The target is nitrite reductase from an unclassified *Vibrio*; the sequence shown may be only one domain of it.

Target sequence: MSPDKEQQKVVKLAVPLTIDEIIGEIQDKLREDKNNADLWFQLGQGYFANGEFDNANTCFDYVIRLTDEPSSTVFAAKATAQYYISSQRMTDEVMELLDIALSKDRLNDTALMLIANDHFISFRYDQAIETWQKVLDSERQGIDRVTIINSINKTQQLQNN

The binder is a nanobody, numbered sequentially along the chain shown rather than by an antibody scheme.

Starting nanobody: QVQLVESVGGLVQPGDSLRLSCAASGPTFRILYMAWFRQVPGKEREFVSHISSSDRTYYADSVEGRFTISRDSAKRTVYLQMNTLAPEDTAAYYCAAGSKLSLSSFLPFGYDSWGQGTLVTVSS

Modelled complex:
């Protein structure tokens, strides 16, 4: 595969669309391929970024139903949608979904970042730092380690005052 | 890449209003959502408000009803109208932009472009 063709595909996928337009394109693809779990997950991400948390939760439910062994990430995604549906509360349902996600992948960054955020906004600073540290200790790609390190350092300063 | 510049903040009295703006430059067509975060000295950045590329908005409970996020018609500038300001609103305010769909769209982790911050002080 030539670099020019891969670059052209990336540029075409990055053409300026609003989130509603991205949602619409995914919906069109789903009309032709209704049981495509990856498309349902992408649709859920679109709804989530638009603040449409109920719609995102429904999409993640479809991913779980369509997948023989649903990933840690989709359970963490559903937990995240439910957390915001419940006004950022760790309800029993949210905690059950996070338990499932972490049983499948103890270092799932989506799950751990939600847990750390909840600790932080609840003033449980020791637990927030511990959870952020777990994400840093992973060898996962795509983690913004600088932001997490800054979060830990700032929270430690809060504790020492 | 995308560069964000906040307006000058200010020193105001309790009950006053203040409007912040954030001008985006560079490949702004990649922006899928923008947000305001704030940071009280010695605390972490906290989410304030979010606006998607489809003009859907979301607010932290602490500011809902008092703050309004909006965009201009060219979608290169985002605004934060802050009404009924109180001393607890004193913070450095940061504009942020995200170019990827993610499950961190309401957390600092979900933003790949940041302004330098602007200080808003509400005297006691």
């Amino acid at each position: 595969m030539s670099p020019d063709k891969e670059q052209q595909k990336v540029v075409k996928l990055a053409v300026p669309l609003t989130i509603d337009e991205i949602i619409g394109e995914i919906q069109d693809k789903l009309r032709e391929d209704k049981n495509n779990a990856d498309l349902w997950f992408q649709l859920g991400q679109g709804y989530f970024a638009n603040g449409e948390f109920d719609n995102a939760n429904t999409c993640f439910d479809y991913v779980i139903r369509l997948t023989d062994e649903p990933s840690s990430t989709v359970f963490a995604a559903k937990a995240t949608a439910q957390y915001y549906i419940s006004s950022q509360r760790m309800t029993d349902e949210v905690m059950e979904l996070l338990d499932i996600a972490l049983s499948k992948d103890r270092l799932n960054d989506t799950a751990l970042m939600l847990i750390a955020n909840d600790h932080f906004i609840s003033f449980r600073y020791d637990q927030a730092i511990e959870t952020w540290q777990k994400v840093l200790d992973s060898e996962r790609q795509g983690i913004d380690r600088v932001t997490i390190i800054n979060s830990i350092n700032k929270t430690q300063q809060l504790q020492n005052n | 890449q995308v560069q964000l510049v906040e307006s000058v903040g200010g020193l105001v009295q309790p009950g006053d209003s203040l409007r912040l703006s954030c001008a985006a430059s560079g490949p702004t067509f990649r922006i899928l959502y923008m947000a305001w975060f704030r940071q009280v000295p010695g605390k972490e950045r906290e989410f304030v408000s979010h606006i998607s590329s489809s003009d859907r908005t979301y607010y932290a409970d602490s500011v809902e009803g008092r703050f309004t996020i909006s965009r201009d018609s060219a979608k290169r500038t985002v605004y934060l109208q802050m009404n009924t300001l109180a001393p607890e609103d004193t913070a450095a305010y940061y504009c942020a932009a995200g170019s990827k769909l993610s499950l961190s769209s309401f957390l600092p982790f979900g933003y790949d472009s940041w302004g330098q911050g602007t200080l808003v002080t509400v005297s006691s």

Every structure and every binding effect described here was computed, not measured in a laboratory.

## Trial 1: Y33L

The edit Y33L, made in the starting design (the first parent), was a large predicted loss, so the parent stayed as it was. Y33 sits in CDR1, where its aromatic ring rested against the target's A49, a small helix residue. With leucine there, the model no longer settled on a trustworthy placement of the nanobody, so L33 has no contacts that can be read. Leucine is greasy enough for such a spot but lacks the flat ring and hydroxyl of tyrosine, and that difference may have mattered.

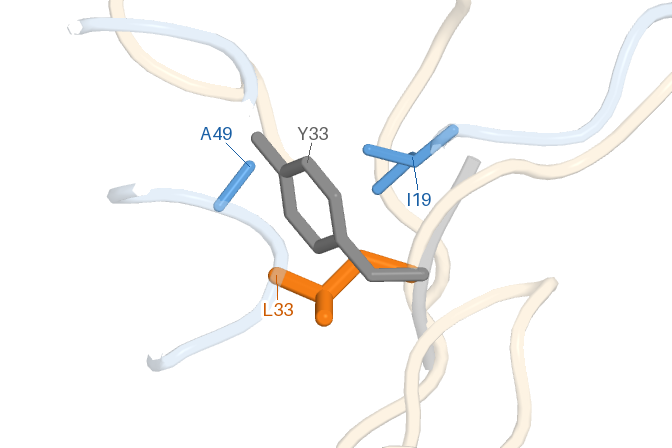
Close-up of Y33L, with the old side chain in gray, the new one in orange and the target's I19 and A49 in blue; the variant is laid onto the earlier design's pose. In every panel, a dashed line is a polar contact in that particular model; the text follows the consensus of the predictions, so the two can differ.

## Trial 2: S53R

S53R, in CDR2, is expected to hurt binding badly, and the parent was kept. The small S53 touched the target's T18, and its side chain hydrogen-bonded to the backbone of the target's I19. Once arginine replaced it, the predicted complex lost its definition, leaving no dependable contacts for R53. A likely reason is size: a long, charged side chain had to fit where a compact one had been.

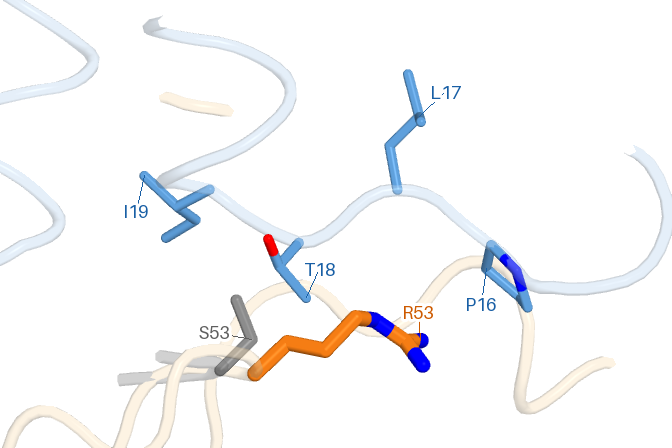
Close-up of S53R, with the target's P16, L17, T18 and I19.

## Trial 3: Y58F

Y58F ranked level with the parent, so it was not carried forward. Y58, at the end of CDR2, packed against the target's F53, and F58 did the same. The edit removes only a hydroxyl group and keeps the aromatic ring. The inference is that the ring does most of the work here, while the hydroxyl adds little that the model can detect.

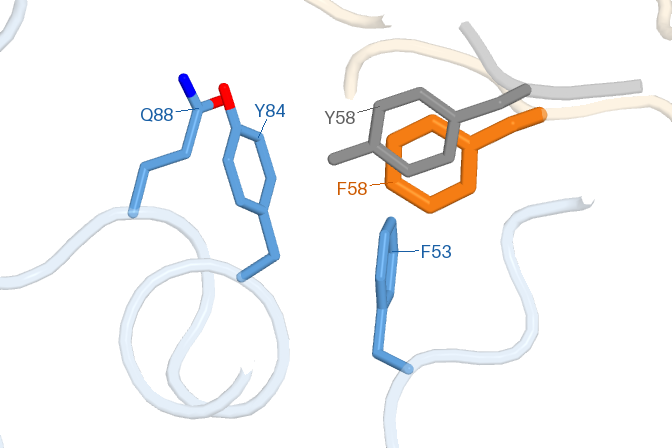
Close-up of Y58F, with the target's F53, Y84 and Q88.

## Trial 4: L103S

L103S ranked far lower than the parent and was dropped. L103 is a CDR3 residue that reached into a greasy pocket, touching the target's F48, F60, A77 and T110. The serine version gave no reliable binding pose. Serine is smaller and polar, so it probably could not replace the hydrophobic contact that leucine made with several target helix residues at once.

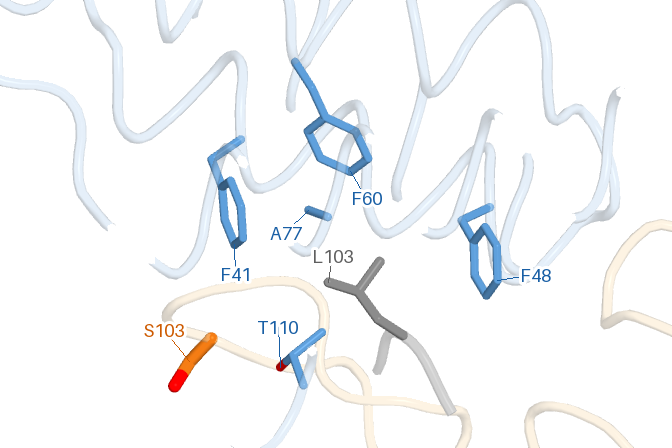
Close-up of L103S, with the target's F41, F48, F60, A77 and T110; the variant is laid onto the earlier design's pose.

## Trial 5: S105W

With S105W, the prediction was a steep loss, and the parent carried on unchanged. S105, also in CDR3, lay against the target's F48. Tryptophan could in principle stack on that ring, but the modelled complex became too uncertain to show whether it did. The plainest inference is that the largest natural side chain was too bulky for a place that had held one of the smallest.

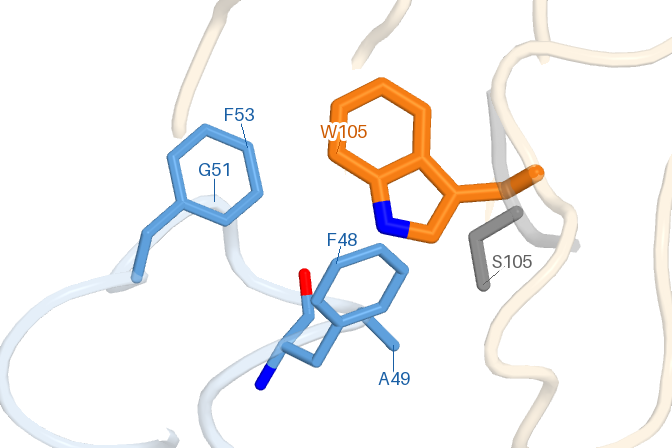
Close-up of S105W, with the target's F48, A49, G51 and F53; the variant is laid onto the earlier design's pose.

## Trial 6: S105I

S105I, at the same position, was also a large predicted loss, and the parent remained in place. Isoleucine is much smaller than tryptophan and would seem a reasonable partner for the target's F48, yet the model again found no placement it could support. Its bulk may still have been too much for this version of CDR3, though without a dependable pose the contacts cannot confirm that.

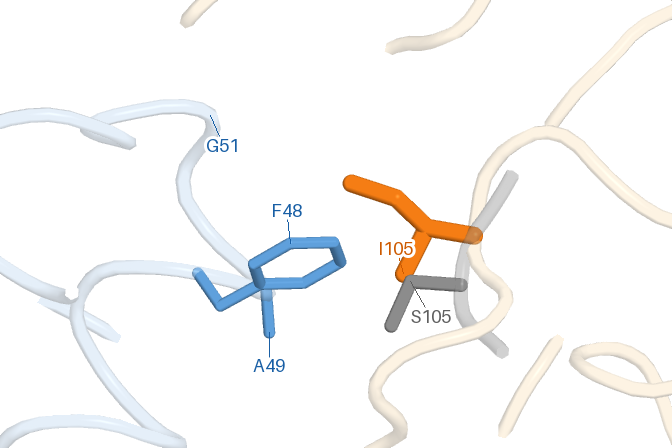
Close-up of S105I, with the target's F48, A49 and G51.

## Trial 7: S52R

S52R is expected to weaken binding severely, so the parent was retained. In CDR2, S52 both touched and hydrogen-bonded to the target's N50. After the change to arginine, the predicted arrangement of the two proteins was no longer dependable. Arginine can also form hydrogen bonds, so lost polarity is an unlikely explanation; its greater length and charge are more plausible ones.

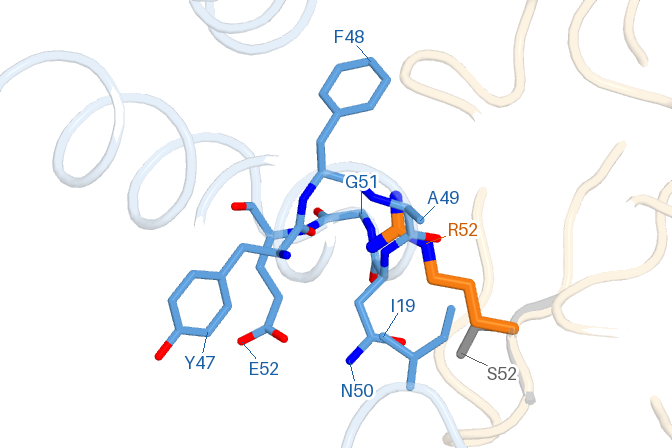
Close-up of S52R, with the target's I19, Y47, F48, A49, N50, G51 and E52; the variant is laid onto the earlier design's pose.

## Trial 8: S54H and F109L

The paired edits S54H and F109L ranked far below the parent, and neither was kept. S54, in CDR2, hydrogen-bonded to the target's D20 through both that residue's side chain and its backbone. F109, near the end of CDR3, packed on the target's M113. The double variant produced no trustworthy pose. Because the edits were made together, the loss cannot be assigned to either one.

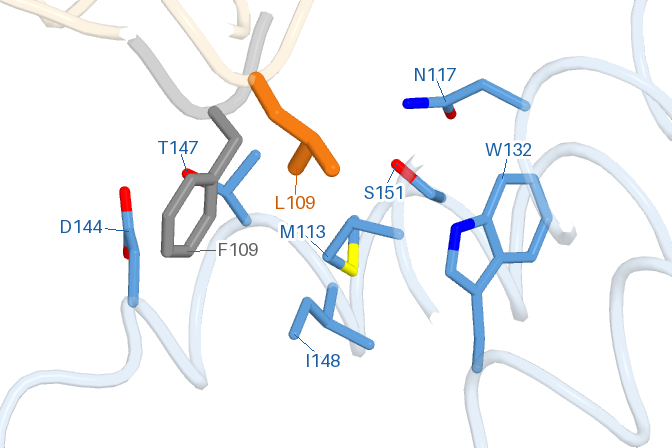
Close-up of F109L, with the target's M113, N117, W132, D144, T147, I148 and S151.

## Trial 9: S104F

S104F brought a predicted gain and became the new parent. S104, in CDR3, had hardly met the target, coming only marginally near F48. F104 instead packed against the target's D109, T110 and M113, all on one helix. L101 of the nanobody lost its contact with the target's Q45. The likely benefit is that a large aromatic side chain buried surface that serine had left unused.

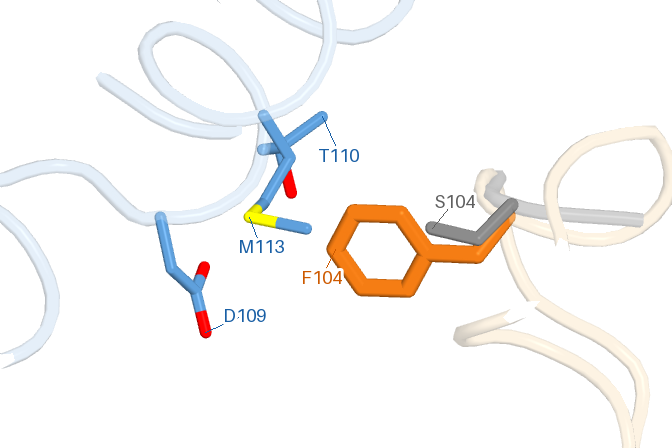
Close-up of S104F, with the target's D109, T110 and M113.

## Trial 10: S105V

S105V, now tried beside F104, ranked higher than the parent and was carried forward. In this parent, S105 touched the target's A49; V105 touched both A49 and F48. The nanobody's Y33 lost its own contact with A49. Valine is hydrophobic yet compact, which plausibly suits this spot. The earlier tryptophan and isoleucine edits were made without F104, so the three side chains were not compared on equal terms.

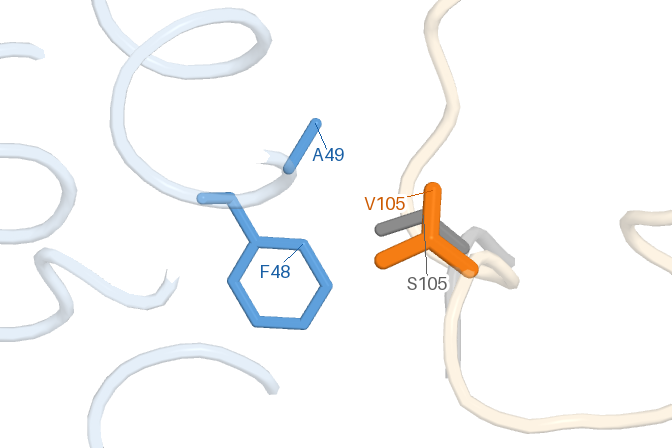
Close-up of S105V, with the target's F48 and A49.

## Trial 11: S102Y

S102Y was a large predicted loss, and the parent, now carrying F104 and V105, was kept. S102 lies in CDR3 at the fringe of the interface, only just within reach of the target's Q45 and F48. With tyrosine, the model could not place the nanobody with any assurance. A bulky ring may have disturbed a tightly arranged loop, but no readable contacts exist to test that idea.

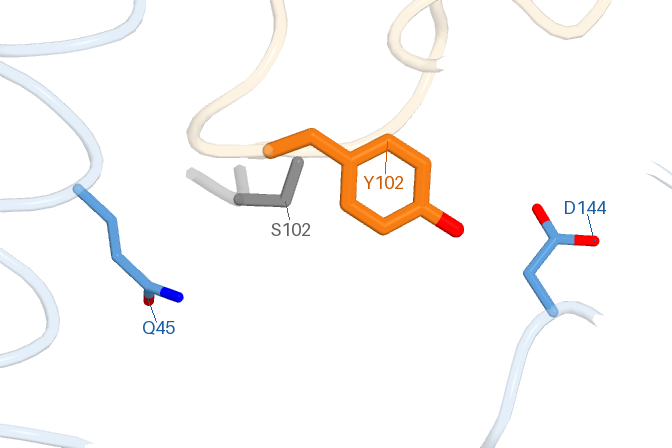
Close-up of S102Y, with the target's Q45 and D144.

## Trial 12: L32F

L32F is predicted to hurt binding strongly, so the parent did not change. At first sight the contacts looked promising: L32, in CDR1, touched the target's I19, while F32 touched both I19 and I22, and Y33 regained the target's A49. Elsewhere, the nanobody's E44 lost a hydrogen bond to the target's S151, L101 lost I19, and L103 lost T110. The larger ring may have shifted its surroundings, though these changes do not fully account for so large a drop.

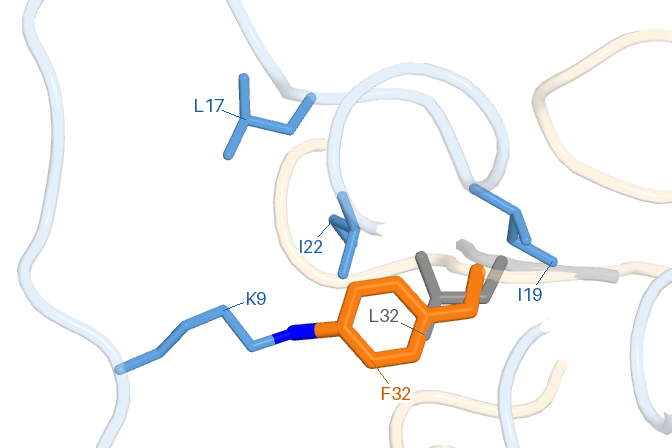
Close-up of L32F, with the target's K9, L17, I19 and I22.

## Trial 13: S102F

S102F ranked far lower than the parent and was set aside. This time the pose could be read, and F102 came no closer to the target's Q45 and F48 than S102 had. Meanwhile, the nanobody's E44 stopped touching the target's S151, and F109 stopped touching I143. The edit thus added a large hydrophobic side chain without a firm partner, a plausible but incomplete reason for the size of the loss.

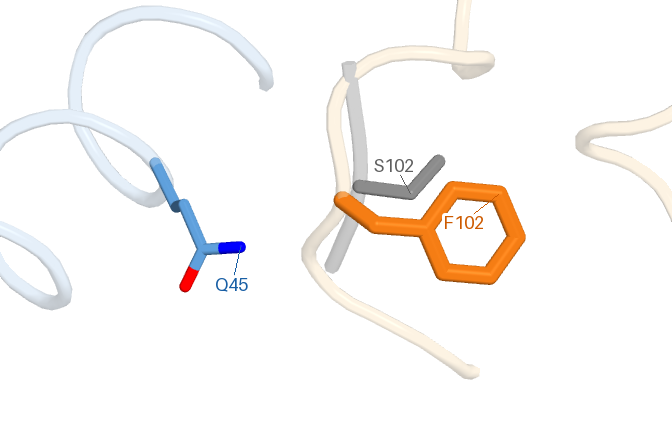
Close-up of S102F, with the target's Q45.

## Trial 14: F104G

F104G, which replaced the phenylalanine gained earlier, was a large predicted loss, and the parent kept F104. The ring had packed on the target's D109, T110 and M113; glycine, with no side chain to offer, held no steady contact. Also lost were E44's hydrogen bond to the target's S151, L101's contact with I19 and L103's with T110. The simplest inference is that the aromatic bulk at 104 was valuable.

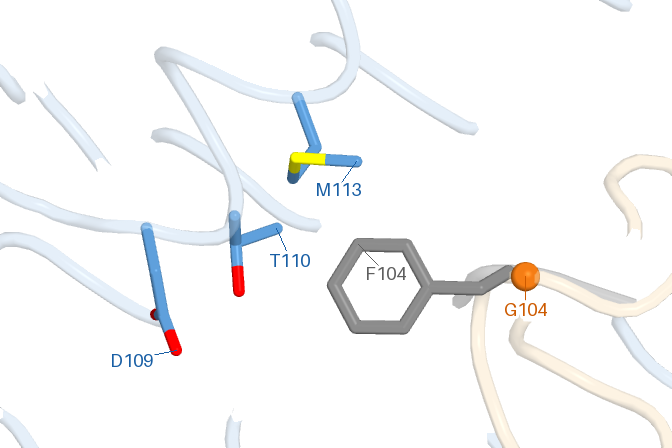
Close-up of F104G, with the target's D109, T110 and M113.

## Trial 15: R56K and F109I

R56K and F109I, made together, gave a predicted gain and were both carried forward. In CDR2, R56 had touched the target's N50 and E52 and formed a salt bridge with E52. K56 kept the salt bridge and the N50 contact but lost the packing on E52. In CDR3, I109 kept F109's contacts with the target's M113, D144, T147 and I148 and gave up I143. The contacts show no obvious source for the gain, and the credit cannot be divided between the edits.

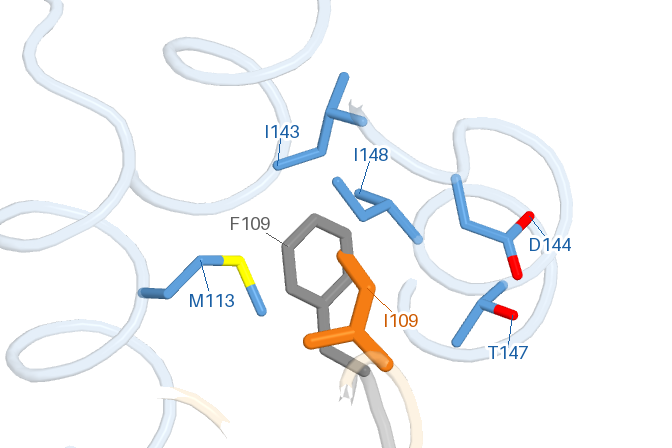
Close-up of F109I, with the target's M113, I143, D144, T147 and I148.

## The final design

The best design overall was the one from trial 15, which combines R56K, S104F, S105V and F109I. It ranked far higher than the starting nanobody, with a confidently predicted interface.

Final nanobody: QVQLVESVGGLVQPGDSLRLSCAASGPTFRILYMAWFRQVPGKEREFVSHISSSDKTYYADSVEGRFTISRDSAKRTVYLQMNTLAPEDTAAYYCAAGSKLSLFVFLPIGYDSWGQGTLVTVSS

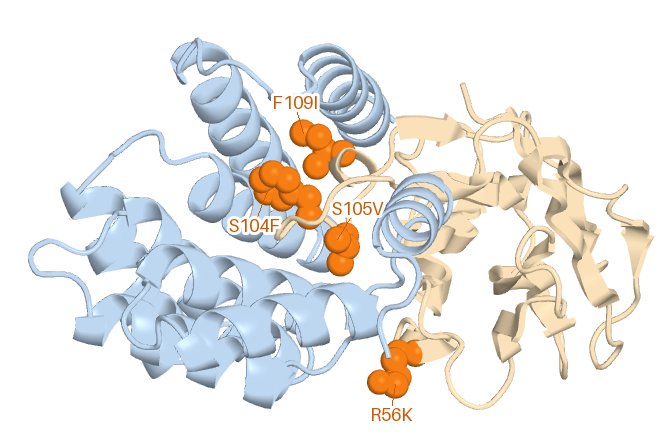
The whole final complex, with the target in pale blue, the nanobody in pale orange and the side chains that differ from the start as orange spheres.

## What this target wants from a binder

The predictions favor a CDR3 that presents hydrophobic side chains to the target's helices. Position 103 needs a greasy residue: leucine reaches F48, F60, A77, T80 and T110 in the final model, and serine fared badly. Position 104 favors a large aromatic, as both the gain with phenylalanine and the loss with glycine suggest. At 105, compact valine did well beside F104, while tryptophan and isoleucine failed without it, so the limit on size there is only tentative. Position 102 is best left small, since both aromatics tried there ranked far lower.

CDR2 supplies the polar contacts. Small serines at 52 and 53 suit the surface around N50, T18 and I19, and arginine is best avoided at either. A positive charge at 56 can pair with the target's E52, and lysine is compatible with that role. At 58, an aromatic ring against F53 appears to be enough, with or without the hydroxyl.

In CDR1, the predictions favor keeping L32 and Y33, although the contacts only partly explain why. Position 109 accepts isoleucine in the best design, but it was edited only alongside other positions, so its own preference remains open, as does that of S54.